Recognition of a Streptomyces ferredoxin by a helical minibinder

A loop tryptophan marks the binding site on this target, a ferredoxin from Streptomyces. It ends a run of lysine, threonine, arginine and tyrosine that places positive charge beside aromatic surface.

Target sequence: MANVRCPSPTCKDRIQTFRELRGEEVAAAEKALAAELDGEMFVARAFHRCTAEGCRRVQRKTRYWVGGYLPEEFAHPSGSSPAGATGC

Starting binder, 89 residues: SKEAVEEMEMFINLVKTIIEDGYLGLISKKEFIEILQEHAERMRPFGLEELVKKNIKKAKKRLKKMSFTKAAEEFIKDNEKLLEELKNQ

Here is the predicted structure of the unmutated complex.
């Protein structure tokens, strides 16, 4: 795990703990970052994600300002309530 | 300042991670220097930009004379010296 700045709106550029992508996060990160990568090959170990509660940030290990956001279902913690209807 | 120490610590650990993850095998020497320059510019509010750029110039010279990994390790040592000096102020 690494401590780097997280520019997400909830983290407000504070230094946060980041962890490796795992499971379904890998495919979701590749999709979320497709525009930023602009044809560059996605290398999962070049990225990590914020572990702060409610945060969905994924960013480059080399450039913390370069990244994107995972879908809402990947937020930490998983306590978000469905909006009274089935998801989607 | 304490903020400068914290920023320098984060930067040094970031460069160490690049080496430890084998990321030097994925980027060119030119890209590595560009990454470092971009970080130095973002360190301007902490008063570190010129000091880090001085160390980047040393790294550029070393890249002509030694292996990529060794030049990156020497860059880390230069910045650890800078960090120690900041902690003692």

Every structure and binding outcome described here comes from computation, and none from measurement.

In the starting model, the binder's first helix sets M10 among target V4, R5, I15 and Y64, while binder E7 and D21 pair with target R5 and K61, respectively. The second helix runs along the target loop from T62 to W65. Each mutant is compared with the reference, the best design up to that point.

1. Modeling suggests that, upon E31Q and R42I, the binder loses affinity for the target. Both mutations lie in the second helix. Neutral Q31 gives up the salt bridge that E31 makes with target R63, whereas I42 still rests against target W65, as the arginine does. The lost charge pair is a plausible cause, but the two effects cannot be separated.

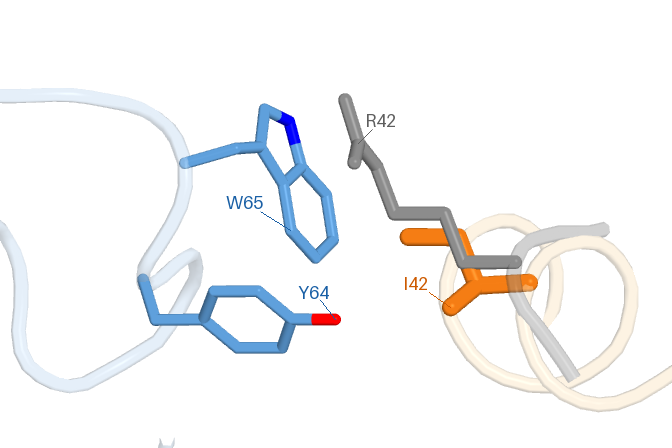
Binder R42I beside target Y64 and W65, with the old side chain in gray, the new one in orange and target residues in blue. Here and below, any dashes link polar atoms that lie close in one sampled model; the discussion ignores those that don't recur across predictions.

2. The binder with T17D and R42I should bind less avidly than the reference. In the first helix, T17 grazes target K61, and the aspartate grazes target A2 instead; I42 again keeps contact with target W65. Suspicion falls on R42I, which is shared with the previous mutant, although these contacts offer no clear explanation.

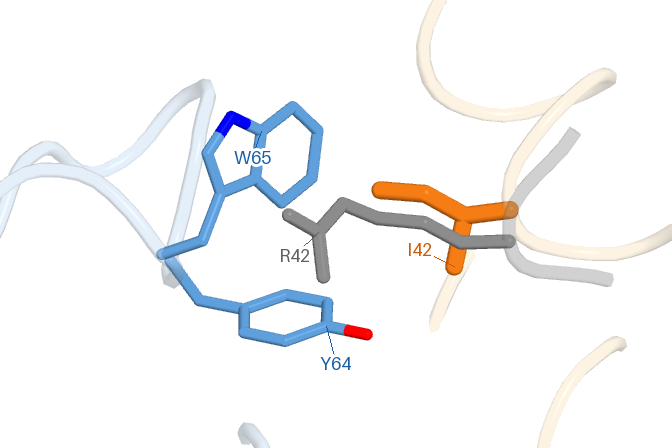
Binder R42I with target Y64 and W65.

3. Mutant L26P/E38K behaves in the model as a severely compromised binder. Proline removes the binder loop's faint contact with target V43 and R45. In the second helix, K38 stays against target W65 but replaces the salt bridge to target R63 with a presumably unfavorable like charge. The binder shifts, so that its D21 loses its links to target R45 and K61, and its R42 approaches the similarly charged target R5.

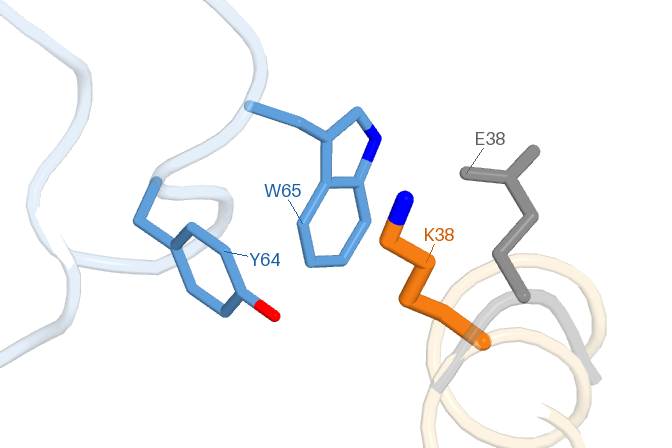
Binder E38K near target Y64 and W65, with the old binder laid onto the new pose.

4. E38I alone seems to diminish predicted affinity sharply. The glutamate both pairs with target R63 and lies against target W65; with isoleucine, the binder cannot be placed reliably. New contacts therefore cannot be read, but the result suggests that hydrophobic bulk is a poor substitute for the carboxylate.

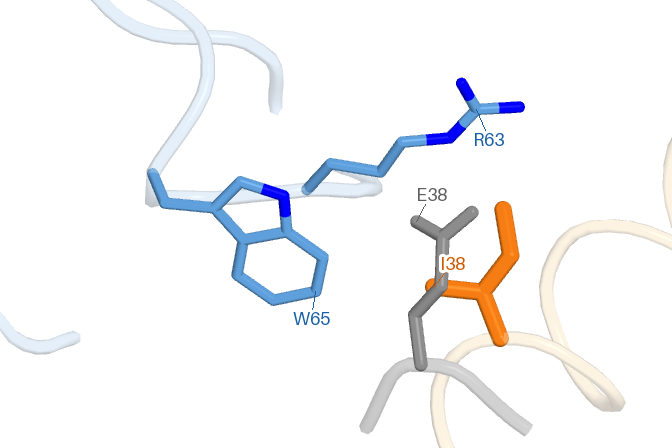
Binder E38I with target R63 and W65.

5. In comparison to the reference, the binder carrying M10Y shows a large loss of predicted affinity. The flexible methionine of the first helix fits among target V4, R5, I15 and Y64, whereas the tyrosine mutant has no trustworthy placement. A broad, rigid ring may be unable to follow the contours of this surface.

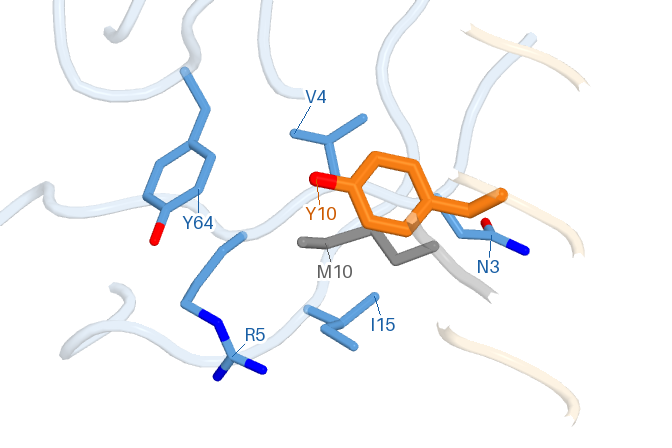
Binder M10Y with target V4, R5, I15 and Y64.

6. What is modeled here is L14I, and it appears to enhance binding. Leucine at this first-helix position only brushes target K61 and T62, while isoleucine settles against target V4 and T62. Binder T17 also comes to rest on target K61, and binder Y23 gains a hydrogen bond to the backbone of target A46. As the side chains are isomers, the gain probably reflects shape, with the branch now nearer the backbone. This mutant becomes the reference.

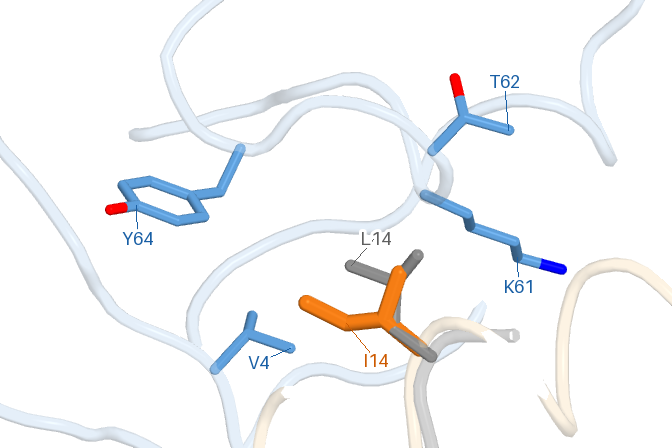
Binder L14I with target V4, K61, T62 and Y64.

7. Modeling suggests that, upon I18M, the binder retains about the same affinity. Either side chain reaches target T62 from the first helix, so the position seems to accept both nonpolar shapes. Binder T17 loses contact with target K61, and binder Y23 with target A46, at no evident net cost. The reference is unchanged.

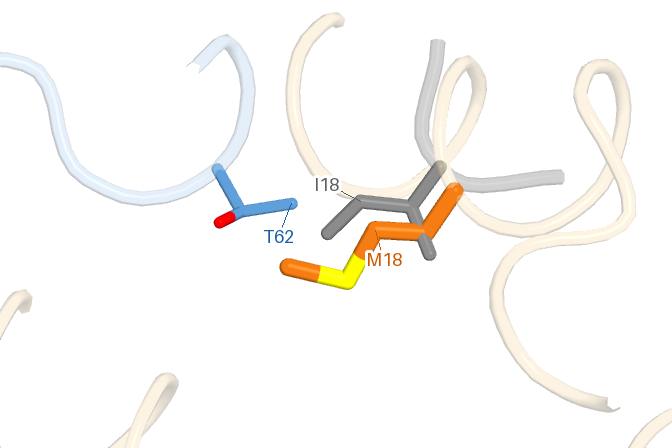
Binder I18M beside target T62.

8. The binder with E6I and E38N is expected to bind far less avidly than the reference. Position 6, in the first helix, only skims target I15 before and after. N38 remains against target W65 but offers target R63 a hydrogen bond in place of a salt bridge, and binder E31 loses its bridge to R63 too. Weaker charge pairing is the likelier cause, though E6I may contribute.

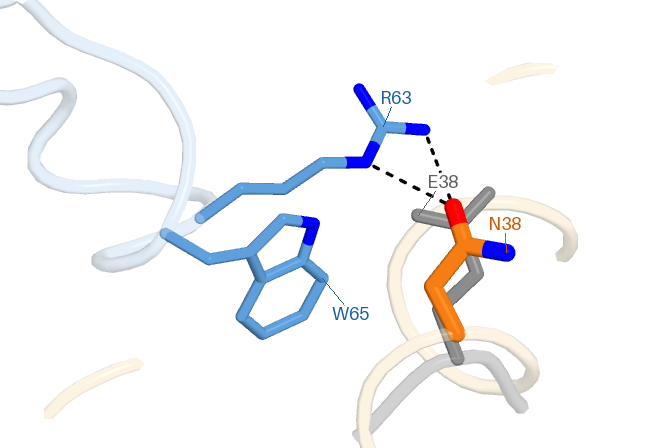
Binder E38N with target R63 and W65.

9. Mutant I14S/I35A is predicted to be a much poorer binder. Small, polar S14 merely brushes target V4 and K61, where isoleucine sits firmly against V4 and T62. In the second helix, A35 keeps contact with target R63 despite its smaller size. The hydrogen bond from binder Y23 to target A46 disappears. Loss of nonpolar bulk from either helix, or both, could account for the result.

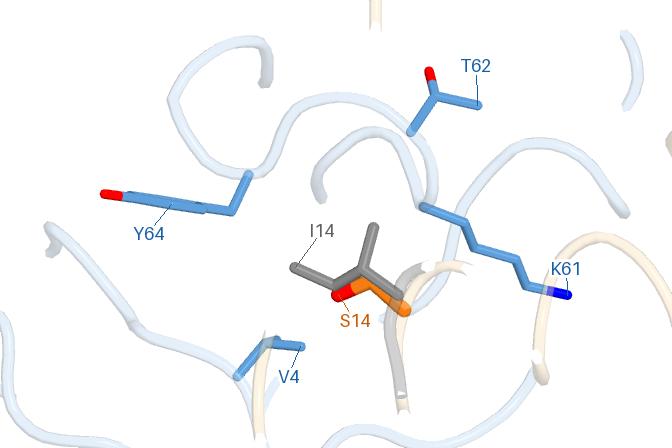
Binder I14S with target V4, K61, T62 and Y64.

10. R42V seems to diminish computed affinity. Valine, like arginine, lies against target W65, and the contact changes occur elsewhere: binder E38 moves into closer contact with target R63, binder E31 loses its salt bridge to it, and binder T17 leaves target K61. In this design, the long arginine may help to seat the binder as a whole.

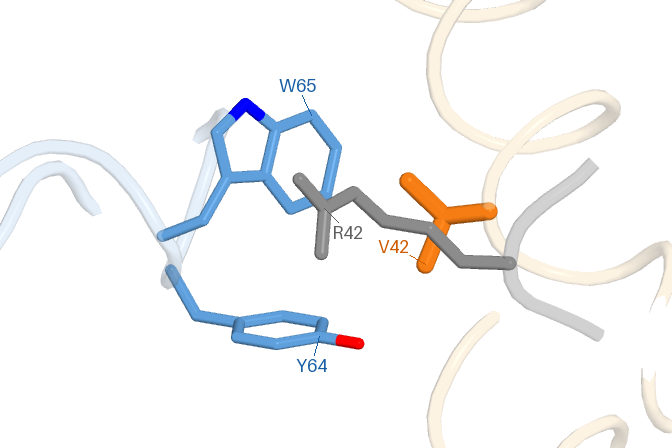
Binder R42V with target Y64 and W65.

11. Compared with the reference, the binder carrying M10G shows a large loss of modeled affinity. Glycine has no side chain to fill the space among target V4, R5, I15 and Y64, and the backbone hydrogen bond between binder D21 and target R45 also goes. The vacated surface probably explains the loss, perhaps together with glycine's low helix propensity.

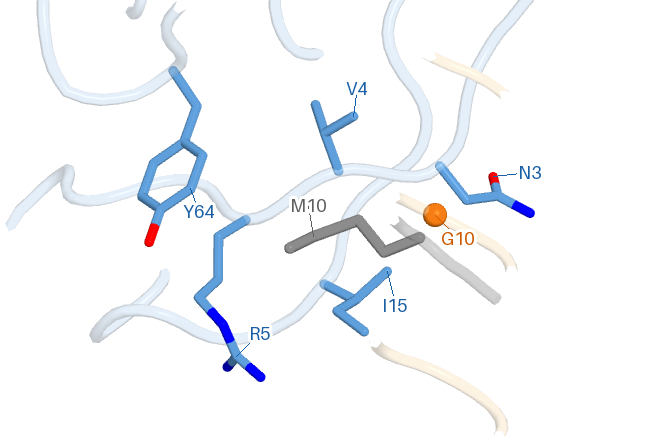
Binder M10G with target V4, R5, I15 and Y64.

12. E38I is modeled again, now in the presence of I14, and it appears to impair binding severely. Isoleucine keeps contact with target W65, but target R63 loses its salt bridges to binder positions 38 and 31 and its contact with binder I35. Binder H39 also parts from target Y64. Covering the tryptophan apparently cannot make up for leaving the arginine unpaired.

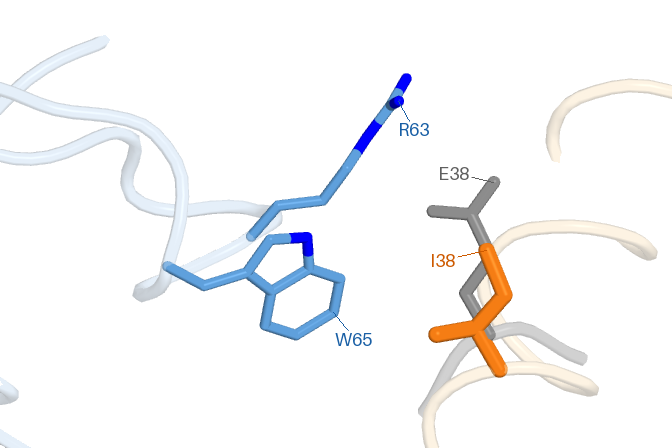
Binder E38I beside target R63 and W65.

13. Modeling suggests that, upon E7L and E38I, the binder loses much of its affinity. The mutations remove the acidic partners of target R5 and R63 from the first and second helices, and no dependable bound arrangement emerges. Since E38I is very damaging alone, the cost of E7L remains unknown.

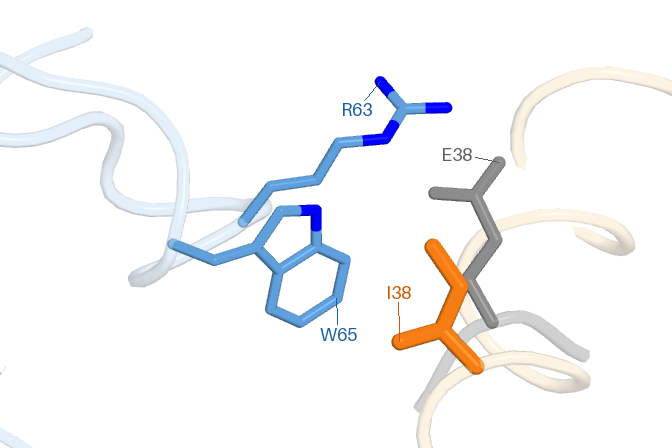
Binder E38I with target R63 and W65, the mutant laid onto the earlier design's pose.

14. The binder with M10V and D21Q should bind less avidly than the reference. Valine preserves contact with target V4 and I15 but falls short of R5 and Y64. Farther along the first helix, Q21 removes a like-charge approach to target E20, yet forfeits the salt bridge to target K61 and the backbone hydrogen bond with target R45, leaving only glancing contacts. Either mutation could be responsible.

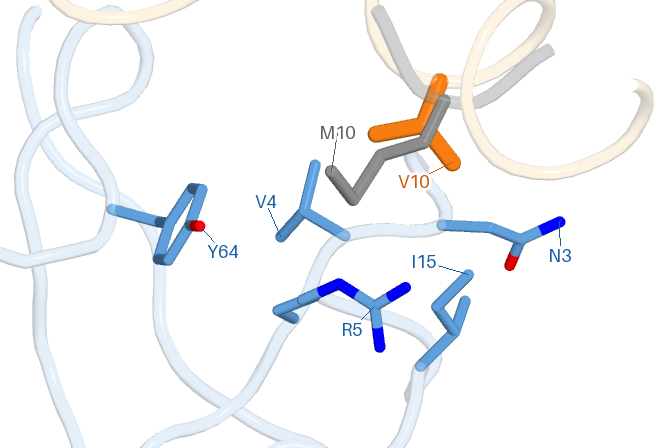
Binder M10V with target V4, R5, I15 and Y64.

15. Mutant A4K/I18M behaves in the model as an improved binder. Position 4, early in the first helix, makes no lasting target contact as alanine or lysine. M18 meets target T62 as isoleucine does, and binder T17 slips off target K61. Because I18M alone is about neutral, the gain seems to need A4K, by itself or in combination, but the contacts do not explain it. Both mutations enter the reference.

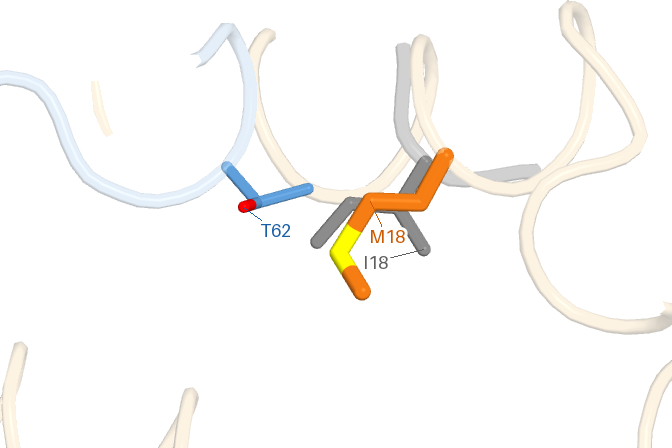
Binder I18M with target T62.

16. Y23L seems to enhance predicted affinity. In the reference, this loop tyrosine leans on target T62; leucine instead nestles against target R45, A46 and K61. Around it, binder G22 gains a backbone hydrogen bond to target R45, binder L26 engages target V43, and binder T17 returns to target K61. The smaller side chain may suit the nonpolar parts of these residues and let the loop lie closer. Y23L is carried forward.

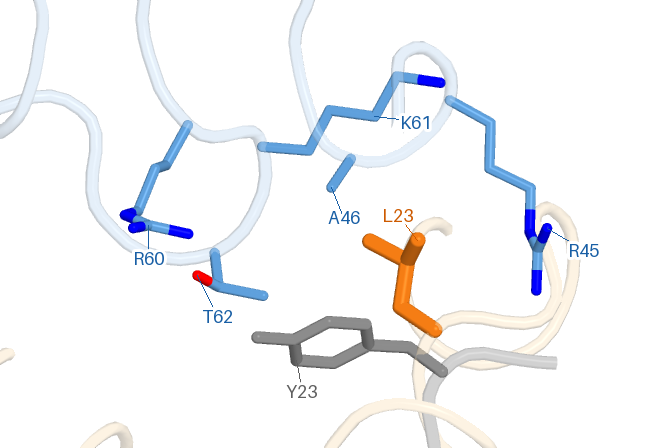
Binder Y23L with target R45, A46, K61 and T62.

17. In comparison to the reference, the binder carrying E34Q shows essentially no change in predicted affinity. Glutamate and glutamine at this second-helix position both make only marginal contact with target R63. With no salt bridge to lose, the charge appears dispensable. The reference keeps E34.

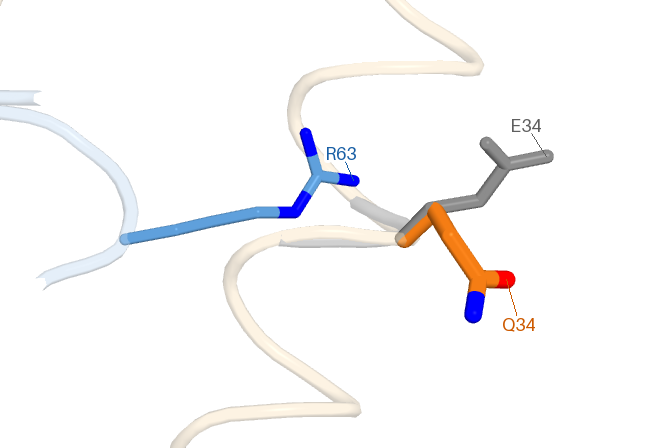
Binder E34Q beside target R63.

18. What is modeled here is R42V on the current reference, and it appears to leave binding about the same. Valine again preserves the contact with target W65, this time without the losses elsewhere seen in mutant 10. The mutations adopted since then may make the interface less dependent on the arginine. R42V is not carried forward.

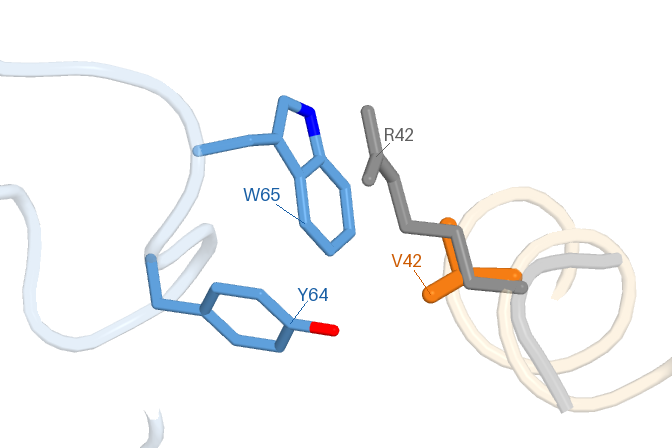
Binder R42V beside target Y64 and W65.

The best design is mutant 16, which carries A4K, L14I, I18M and Y23L. It is predicted to bind far better than the starting design, and its interface is modeled with confidence.

Final sequence: SKEKVEEMEMFINIVKTMIEDGLLGLISKKEFIEILQEHAERMRPFGLEELVKKNIKKAKKRLKKMSFTKAAEEFIKDNEKLLEELKNQ

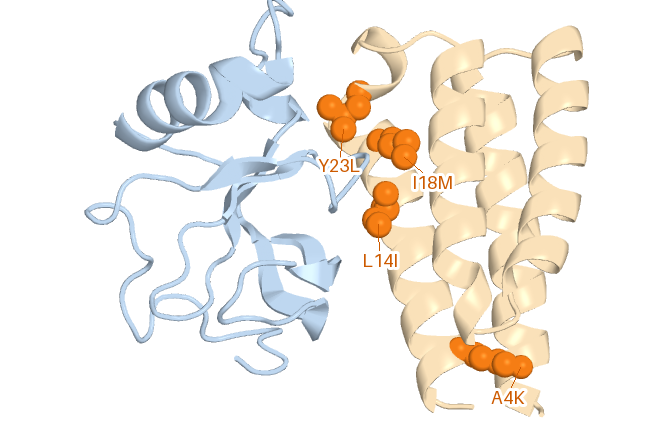
The whole final complex, with the target in pale blue, the binder in pale orange and side chains that differ from the start as orange spheres.

On the binder's first helix and loop, the predictions favor aliphatic side chains of particular shapes. Position 10 is best served by a long, flexible methionine spanning target V4, R5, I15 and Y64. Position 14 prefers isoleucine to leucine against target V4 and T62, while position 23 prefers leucine to tyrosine, lying against target R45, A46 and K61. Position 18 accepts isoleucine or methionine. Lysine at position 4 is favored alongside M18, for no visible reason.

The predictions also favor acidic partners for the target's basic residues, above all binder E38, which pairs with target R63 while lying against W65. The salt bridges from binder E7, D21 and E31 to target R5, K61 and R63 seem worth keeping, although none of these positions is mutated alone. Binder H39 and R42 cover the target's aromatic patch, and arginine is the safer choice at 42 because tolerance of valine depends on the background. The changes to avoid are loss or reversal of the charge at 38, a bulky ring or glycine at 10, and shrinking the isoleucines at 14 and 35 together.